# Designing a minibinder against ATG10

The target is the ubiquitin-like-conjugating enzyme ATG10 from Pichia angusta.

Target sequence: MKENVFENNVAQLAHYIRHKCTNVRTERTVIFALACRDNIQLEIVVFYHQTYAAPLLTFRIWQLQVSDDIETRRLVFDQTLIDKLVTRNGSLRVDRRVDPAITLVDHPVLGKPFYQLHPCQSAQLLEDVALQGPESLEFWWNFYSSVLI

Starting binder sequence: GIYVLRHYLASDPELKRPVAQEFIDAEPEEIAAIALRKMLYPPGDTYRVFLMDEQGRLDLVEQFRVRQ

In silico complex, binder last:
Amino acid sequence: MKENVFENNVAQLAHYIRHKCTNVRTERTVIFALACRDNIQLEIVVFYHQTYAAPLLTFRIWQLQVSDDIETRRLVFDQTLIDKLVTRNGSLRVDRRVDPAITLVDHPVLGKPFYQLHPCQSAQLLEDVALQGPESLEFWWNFYSSVLI
Amino acid sequence: GIYVLRHYLASDPELKRPVAQEFIDAEPEEIAAIALRKMLYPPGDTYRVFLMDEQGRLDLVEQFRVRQ
């Protein structure tokens, strides 16, 4: 996907993302969002990666806890928790073709440790079928976000 | 690593102006217990723990709030 396609449609993508996420905001061409599931909060950051020439979905995990009237929100880096959170639909063969590597990286935009969903060949194939513009970004988002939420 | 503990009053719900700050040299598994021991537990106040990197930049890693 070309960078200008992403940049021209980031606001529409941010609006679309609200179907699964809360606290959605955009700073320049970077989308920030939260998704809660049980006692886990995902901090999601969507941006265009120059080297991959593609949008990337990156995230951090916060554990939420209430004990003795103290609300705690704690950042965790735990691959076992990620494996547990990865959601697969009933069509596991499709998910295996999309088998995106999830790695802990220094975030290129934020300069902090984040998990990154790598672009995969199956996602590129689906994007190539999609039309240019906002609909291709919605396809991209649905494809990658379904791994987590 | 070097942690920063910031204390915010309940009157500052946007967490813009900490009223106290403390630097703590601790291991990652120790910092939550250390921070909890230092909290005064006023209802509605918030405490934030930041990890300081080599450039002195702060990254939020934990937050506590005493419920009303």
């Amino acid at each position: 996907m070309k960078e200008n396609v992403f940049e021209n449609n980031v606001a529409q993508l941010a609006h679309y993302i609200r179907h699964k996420c809360t606290n959605v905001r955009t700073e320049r061409t970077v989308i920030f969002a939260l998704a809660c599931r049980d006692n886990i909060q995902l901090e999601i950051v969507v941006f265009y990666h120059q080297t991959y020439a593609a949008p990337l979905l990156t995230f951090r995990i916060w554990q939420l806890q209430v004990s003795d009237d103290i609300e705690t929100r704690r950042l965790v880096f735990d691959q076992t928790l990620i494996d547990k959170l990865v959601t697969r639909n009933g069509s596991l063969r499709v998910d295996r073709r999309v088998d995106p590597a999830i790695t802990l990286v220094d975030h290129p935009v934020l300069g902090k440790p984040f998990y990154q969903l790598h672009p995969c060949q199956s996602a590129q194939l689906l994007e190539d079928v999609a039309l240019q513009g906002p609909e291709s970004l919605e396809f991209w988002w649905n494809f990658y976000s379904s791994v987590l939420i | 690593g070097i942690y920063v503990l910031r204390h915010y009053l309940a009157s500052d719900p946007e967490l813009k102006r900490p009223v106290a700050q403390e630097f703590i040299d601790a291991e990652p598994e120790e910092i939550a217990a250390i921070a909890l021991r230092k909290m005064l537990y006023p209802p509605g106040d918030t405490y934030r723990v930041f990890l300081m990197d080599e450039q002195g930049r702060l990254d939020l890693v934990e937050q506590f709030r005493v419920r009303q």

Every structure here is predicted, and every change in binding is a computer model's estimate rather than a measurement.

## Step 1

Problem: The starting design is our template. Its V66, on strand 4, grazes target D69 and I70. What does V66->N do?

Solution: Predicted affinity falls, and the template stays. The binder can no longer be placed reliably, perhaps because asparagine suits a strand less well than valine does.

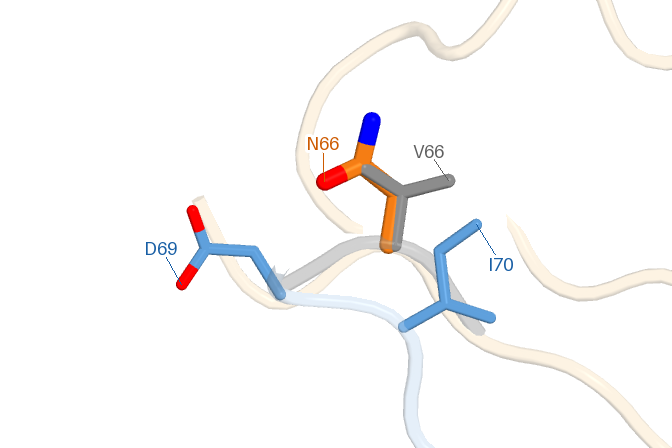
V66->N near target D69 and I70, with the old side chain gray, the new one orange and target residues blue. Only one of the repeated predictions is pictured each time, with dashes for its possible hydrogen bonds; the text goes by what most predictions agree on, which may be fewer bonds.

## Step 2

Problem: Binder L36 brushes target I70, E62 rests on target T72 and R74, and R65 holds target E71 by a backbone hydrogen bond and a salt bridge. What follows from L36->I/E62->R/R65->Y?

Solution: Predicted affinity holds level, so the template stands. I36 has no lasting contact, while binder R62 and R48 sit near like charges, target R74 and R73 respectively. Y65 keeps the backbone bond and lies against E71, possibly compensating for the lost salt bridge.

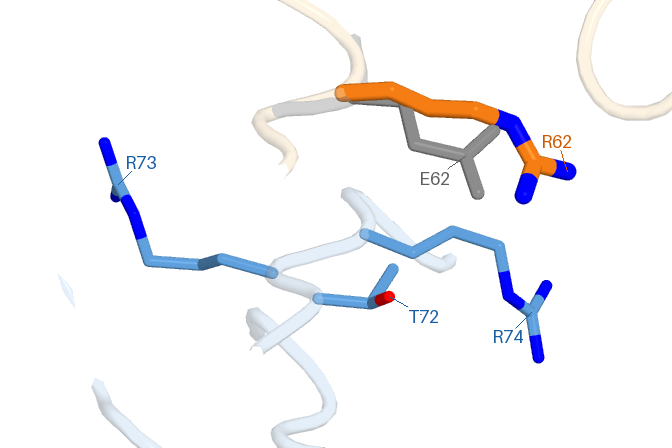
E62->R beside target T72, R73 and R74.

## Step 3

Problem: Binder Q21 and P42 make no lasting target contact, while V61 pairs its backbone with target L75. How does Q21->E/P42->A/V61->I fare?

Solution: Predicted affinity rises sharply, and this becomes the template. I61 adds packing against L75, while E21 and A42 remain off the interface. The added hydrophobic contact may help, but no single mutation can take the credit.

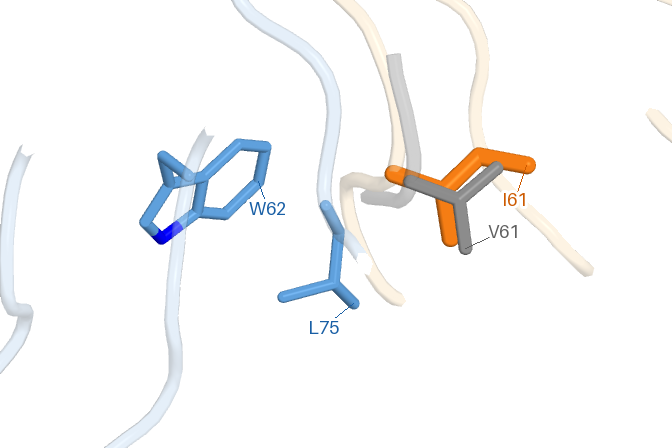
V61->I with target W62 and L75.

## Step 4

Problem: Binder A35, in the helix, is off the interface, I61 meets target L75, and E62 meets target T72 and R74. What about A35->V/I61->V/E62->Q?

Solution: The predicted effect is neutral, and nothing is carried forward. V35 makes no steady contact, Q62 touches only R74, and V61 both bonds and packs with L75. This casts doubt on isoleucine alone explaining step 3.

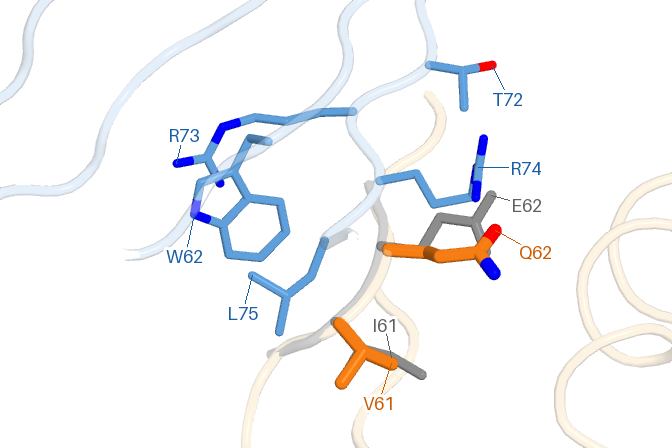
I61->V/E62->Q near target T72, R74 and L75.

## Step 5

Problem: Binder G1 opens strand 1 and has no stable contact with the target. Does G1->M matter?

Solution: The design is predicted to bind more tightly and becomes the template. M1 also stays off the target, and binder I61 loses its packing against target L75, so the contacts do not explain the gain.

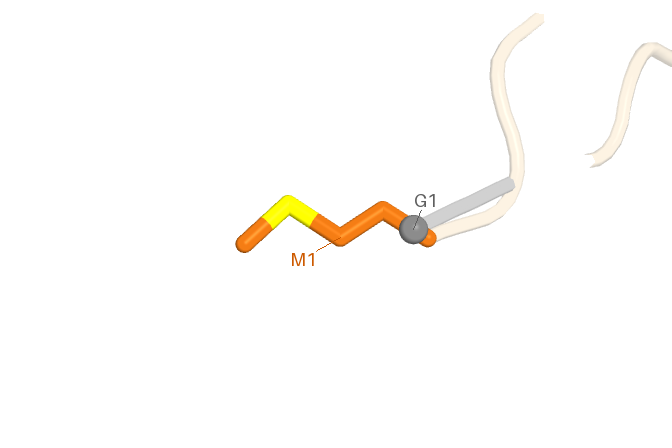
G1->M, with no target residue close enough to draw.

## Step 6

Problem: Binder V49, on strand 3, lies outside the interface. What comes of V49->I?

Solution: Predicted affinity barely moves, and the template keeps valine. I49 does not engage the target either, so the extra carbon is probably just accommodated.

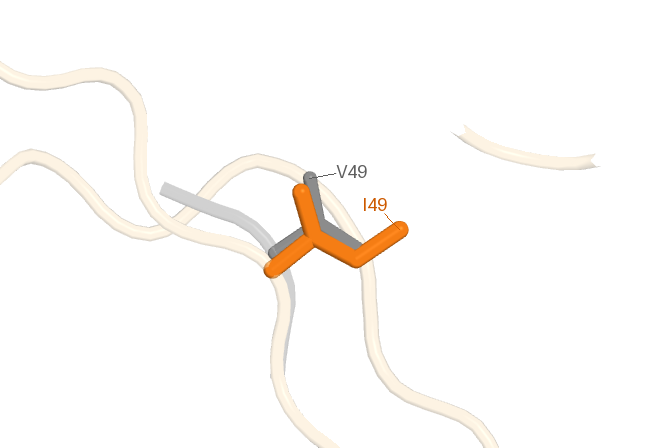
V49->I, with no target residue within drawing range.

## Step 7

Problem: Binder E62 lies against target T72 and R74. What does an aromatic ring do here, in E62->Y?

Solution: Predicted binding is about the same, leaving the template in place. Y62 rests on R74 alone, and binder R65 loses its salt bridge to target E71. Position 62 apparently does not need a negative charge.

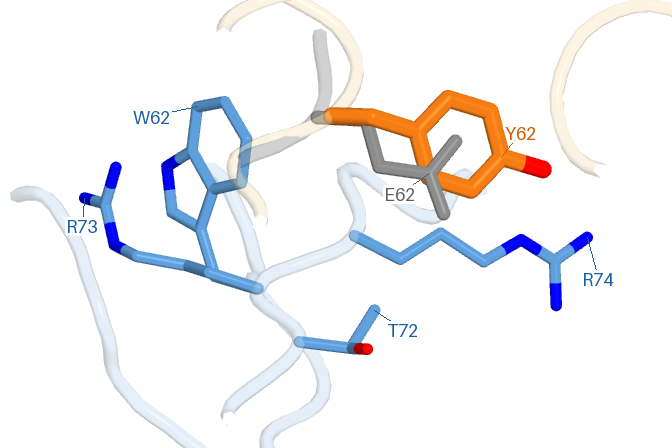
E62->Y among target W62, T72, R73 and R74.

## Step 8

Problem: Binder I61 bonds to target L75's backbone, E62 touches target T72 and R74, and F64 covers target I70 and T72. Where does I61->V/E62->Q/F64->H lead?

Solution: Predicted affinity is essentially unchanged, and the template remains. V61 adds packing with L75, Q62 keeps R74, and H64 both lies against and hydrogen-bonds to T72. Binder M39 now covers I70, which may offset the loss of phenylalanine.

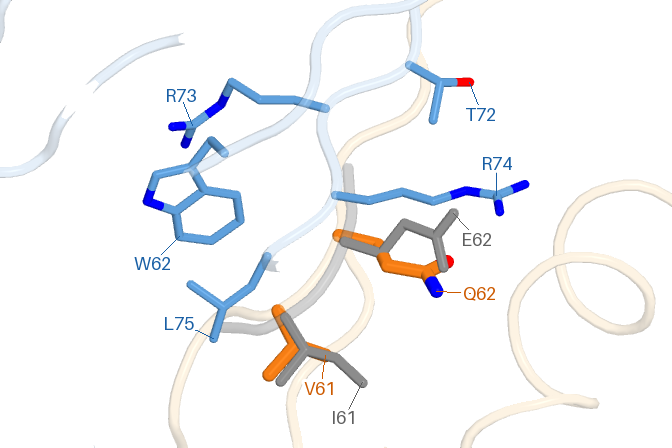
I61->V/E62->Q facing target T72, R74 and L75.

## Step 9

Problem: Binder D59 forms salt bridges with target R60 and K112, as R65 does with target E71. Binder E62 rests on target T72 and R74. What do you expect from D59->E/E62->Q/R65->S?

Solution: Predicted affinity falls steeply, and the mutations are dropped. E59 and Q62 preserve their contacts, and binder I61 gains packing with target L75, but S65 keeps only the backbone bond to E71. The short serine is the likeliest cause, though it is not isolated.

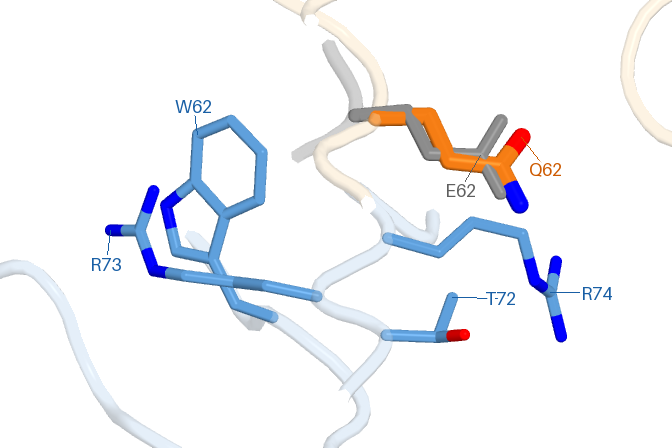
E62->Q beside target T72, R73 and R74.

## Step 10

Problem: Binder R65 engages target E71 through both backbone and side chain. What does R65->V do alone?

Solution: The design is predicted to bind more weakly, so arginine stays. Only the backbone bond survives. Since tyrosine was tolerated in step 2, what valine lacks may be the reach to meet E71, by either charge or packing.

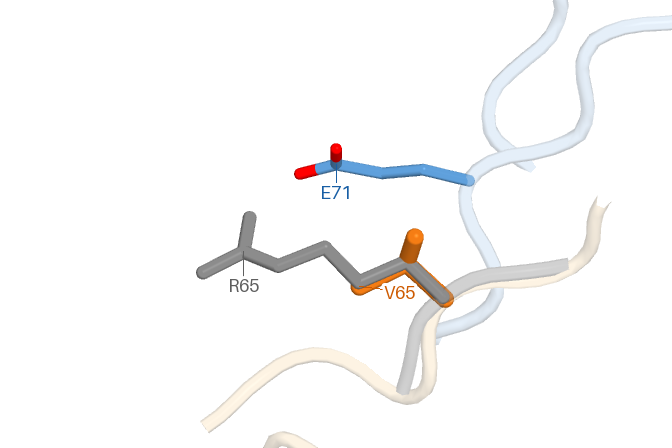
R65->V opposite target E71.

## Step 11

Problem: Binder Q63 pairs its backbone with target R73. How does Q63->K turn out?

Solution: The predicted effect is strongly negative, and the template is retained. The backbone bond persists, but lysine puts a positive charge beside R73, making repulsion the likely cause. Binder M39 also replaces binder V66 against target I70, and binder R65 gains packing with target E71.

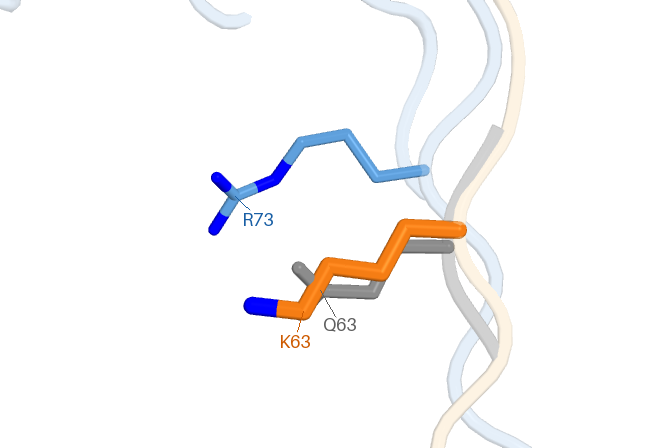
Q63->K opposite target R73.

## Step 12

Problem: Binder I61 pairs with target L75, and binder V66 rests on target I70. Binder R67 lies against target V66, D69 and E71, with a backbone bond to D69 and a salt bridge to E71. What happens with I61->L/V66->P/R67->H?

Solution: Predicted affinity decreases greatly, and the design is set aside. No dependable binding pose emerges. Proline, lacking a backbone NH, may disrupt the strand, though the other mutations could contribute.

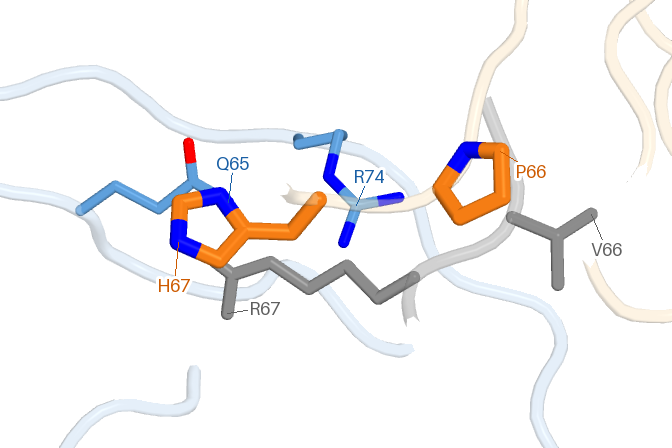
V66->P/R67->H near target Q65 and R74, with the old binder overlaid on the new pose.

## Step 13

Problem: Binder M39 skims target I70, I61 pairs with target L75, and R67 spans target V66, D69 and E71. What is the effect of M39->Y/I61->V/R67->H?

Solution: The design is predicted to bind far more weakly and is discarded. H67 retains only D69, Y39 has no lasting contact, and V61 adds packing with L75. Binder L36 and L40 replace binder Y41 and V66 on I70, and binder E62 gains a salt bridge to target R74. Losing arginine's reach and charge is a plausible but unisolated cause.

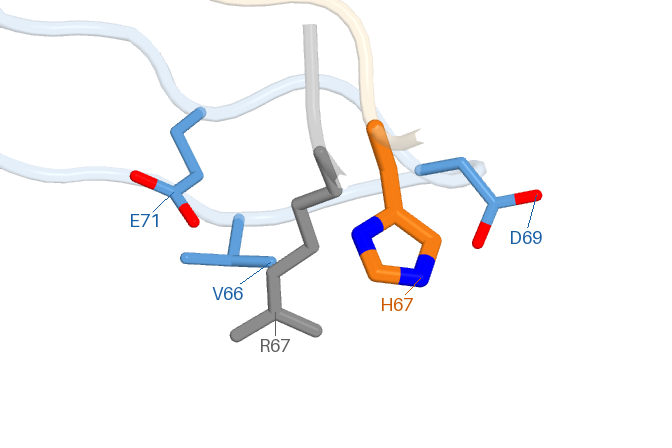
R67->H with target V66, D69 and E71.

## Step 14

Problem: Binder Q63 shares a backbone hydrogen bond with target R73. What does an acid do there, in Q63->D?

Solution: Predicted affinity decreases slightly, so glutamine stays. D63 adds a salt bridge to R73 and binder I61 gains packing with target L75, but binder R65 loses its bridge to target E71. The new ion pair may come at its neighbour's expense.

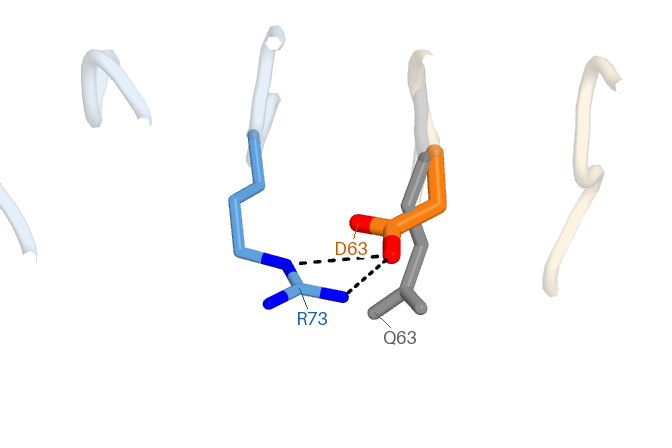
Q63->D opposite target R73.

## Step 15

Problem: Binder I61 holds target L75 through the backbone alone. What follows from the polar mutation I61->Q?

Solution: Predicted affinity increases slightly, and this becomes the template. Q61 makes the same backbone bond. The contacts leave the small gain unexplained, but a hydrophobic side chain seems unnecessary here.

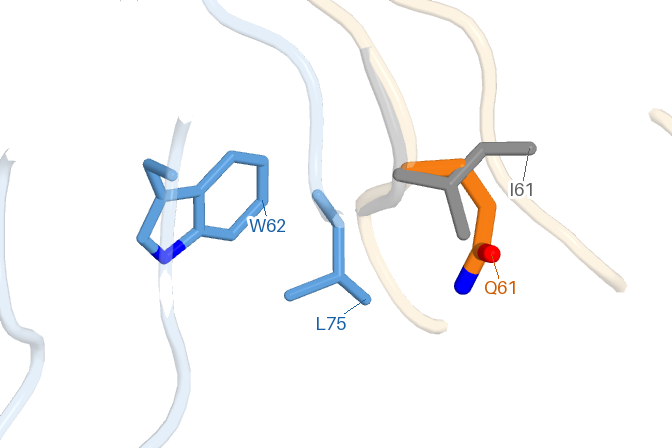
I61->Q near target W62 and L75.

## Step 16

Problem: Binder L40 sits in a loop off the interface, Q61 pairs with target L75, and E62 touches target T72 and R74. How does L40->G/Q61->V/E62->Q compare?

Solution: The predicted effect is negative, and the template stands. G40 makes no steady contact, V61 keeps the backbone bond, and Q62 touches only R74. V61 and Q62 were tolerated together earlier, so glycine may be loosening the loop, with the loss of Q61 perhaps adding a little.

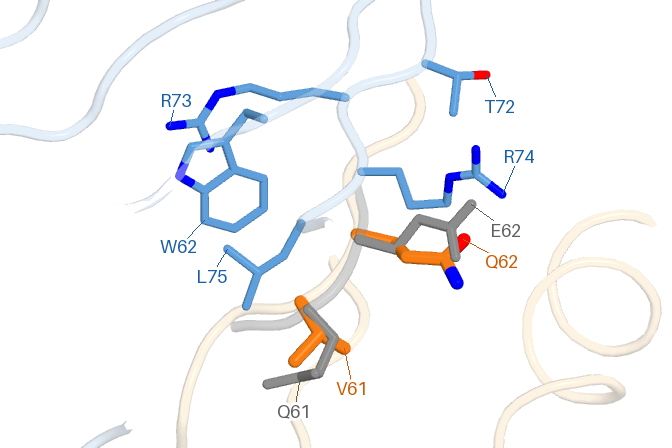
Q61->V/E62->Q alongside target T72, R74 and L75.

## Step 17

Problem: Binder R65 has its backbone bond and salt bridge to target E71. What does R65->W bring?

Solution: Predicted affinity falls a long way, and arginine is kept. The binder's placement becomes uncertain, so no new contacts can be trusted. Tryptophan may be too bulky for a site that accepted tyrosine.

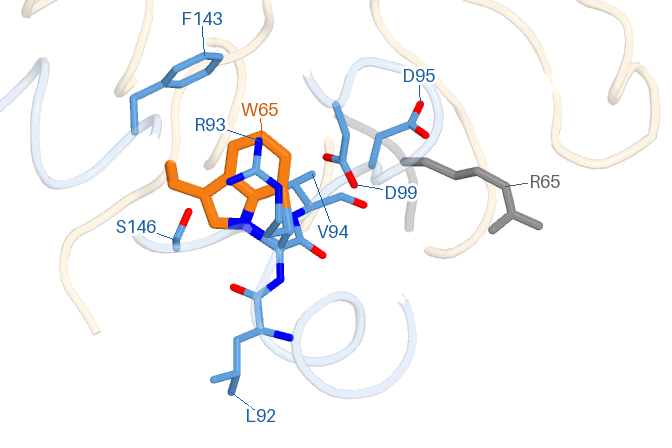
R65->W near target L92, R93, V94 and F143, with the old binder overlaid on the new pose.

## Step 18

Problem: Binder L60 leans on target W62, while binder Q61 and Q63 pair with the backbones of target L75 and R73. What about L60->M/Q61->M/Q63->T?

Solution: This design is predicted to bind much more weakly and is not adopted. It finds no reliable pose. Disturbing leucine's fit against W62 is one possibility, but the mutations cannot be separated.

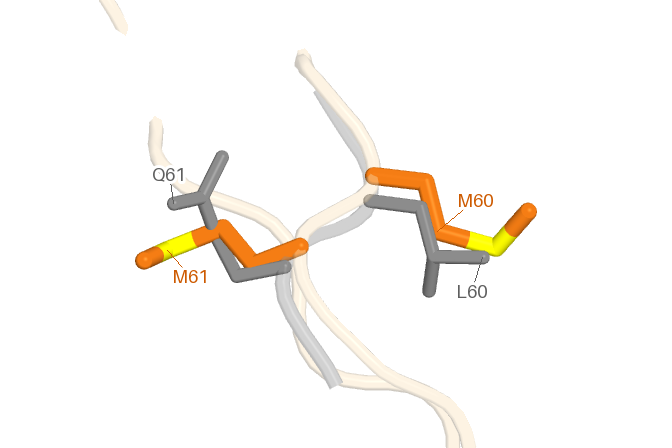
L60->M/Q61->M, with the old binder overlaid on the new pose and no target residue near enough to draw.

## Step 19

Problem: Binder F64 covers target I70 and T72. What happens with F64->L?

Solution: Predicted affinity decreases sharply, so phenylalanine stays. L64 only grazes target E71 and T72. Binder Y41 and V66 lose I70, and binder R67 loses target V66, although binder E62 gains a salt bridge to target R74. With histidine tolerated in step 8, a flat ring may be what organizes this patch.

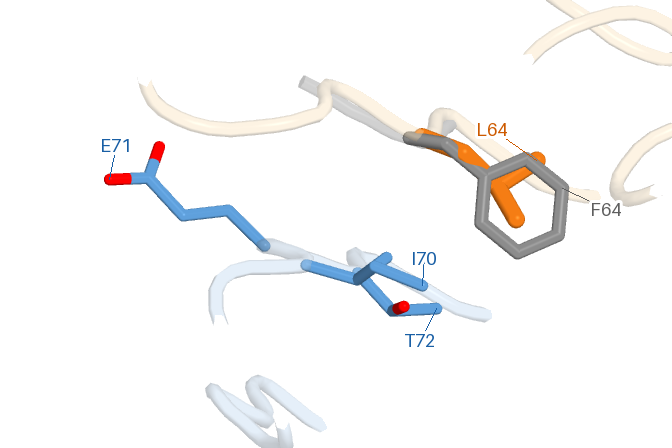
F64->L beside target I70, E71 and T72.

## What the target wants

The best design is the template from step 15. It carries G1->M/Q21->E/P42->A/V61->Q, has a confidently modelled interface, and is predicted to bind far more tightly than the start.

Final binder sequence: MIYVLRHYLASDPELKRPVAEEFIDAEPEEIAAIALRKMLYAPGDTYRVFLMDEQGRLDLQEQFRVRQ

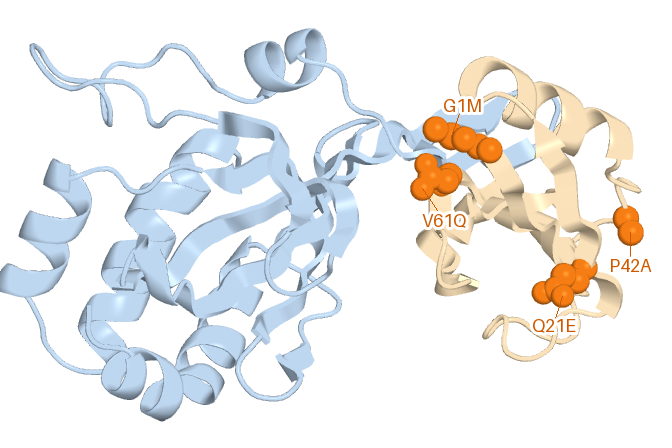
The final complex, with the target pale blue, the binder pale orange and side chains that differ from the start as orange spheres.

The predictions favor a binder strand paired with the target's, with backbone bonds from binder positions 61, 63, 65 and the adjoining loop position 67 to target L75, R73, E71 and D69. That pairing is present from the start. The larger gains involve mutations outside the interface, and the contacts do not fully explain them.

On the binder, the predictions favor an aromatic ring at 64, joined by Y41 and V66 around target I70, and arginines at 65 and 67 that reach target E71. Neutral glutamine suits 63 and has a slight edge at 61, while 62 accepts varied side chains. An acid at 59 meets target R60 and K112, and leucine at 60 meets target W62, though neither position is tested alone.

The predictions argue against a positive charge at binder position 63, leucine at 64, short side chains or tryptophan at 65, and asparagine at 66. Proline at 66, histidine at 67 and glycine at 40 also look unfavorable, although that evidence comes only from combined mutations.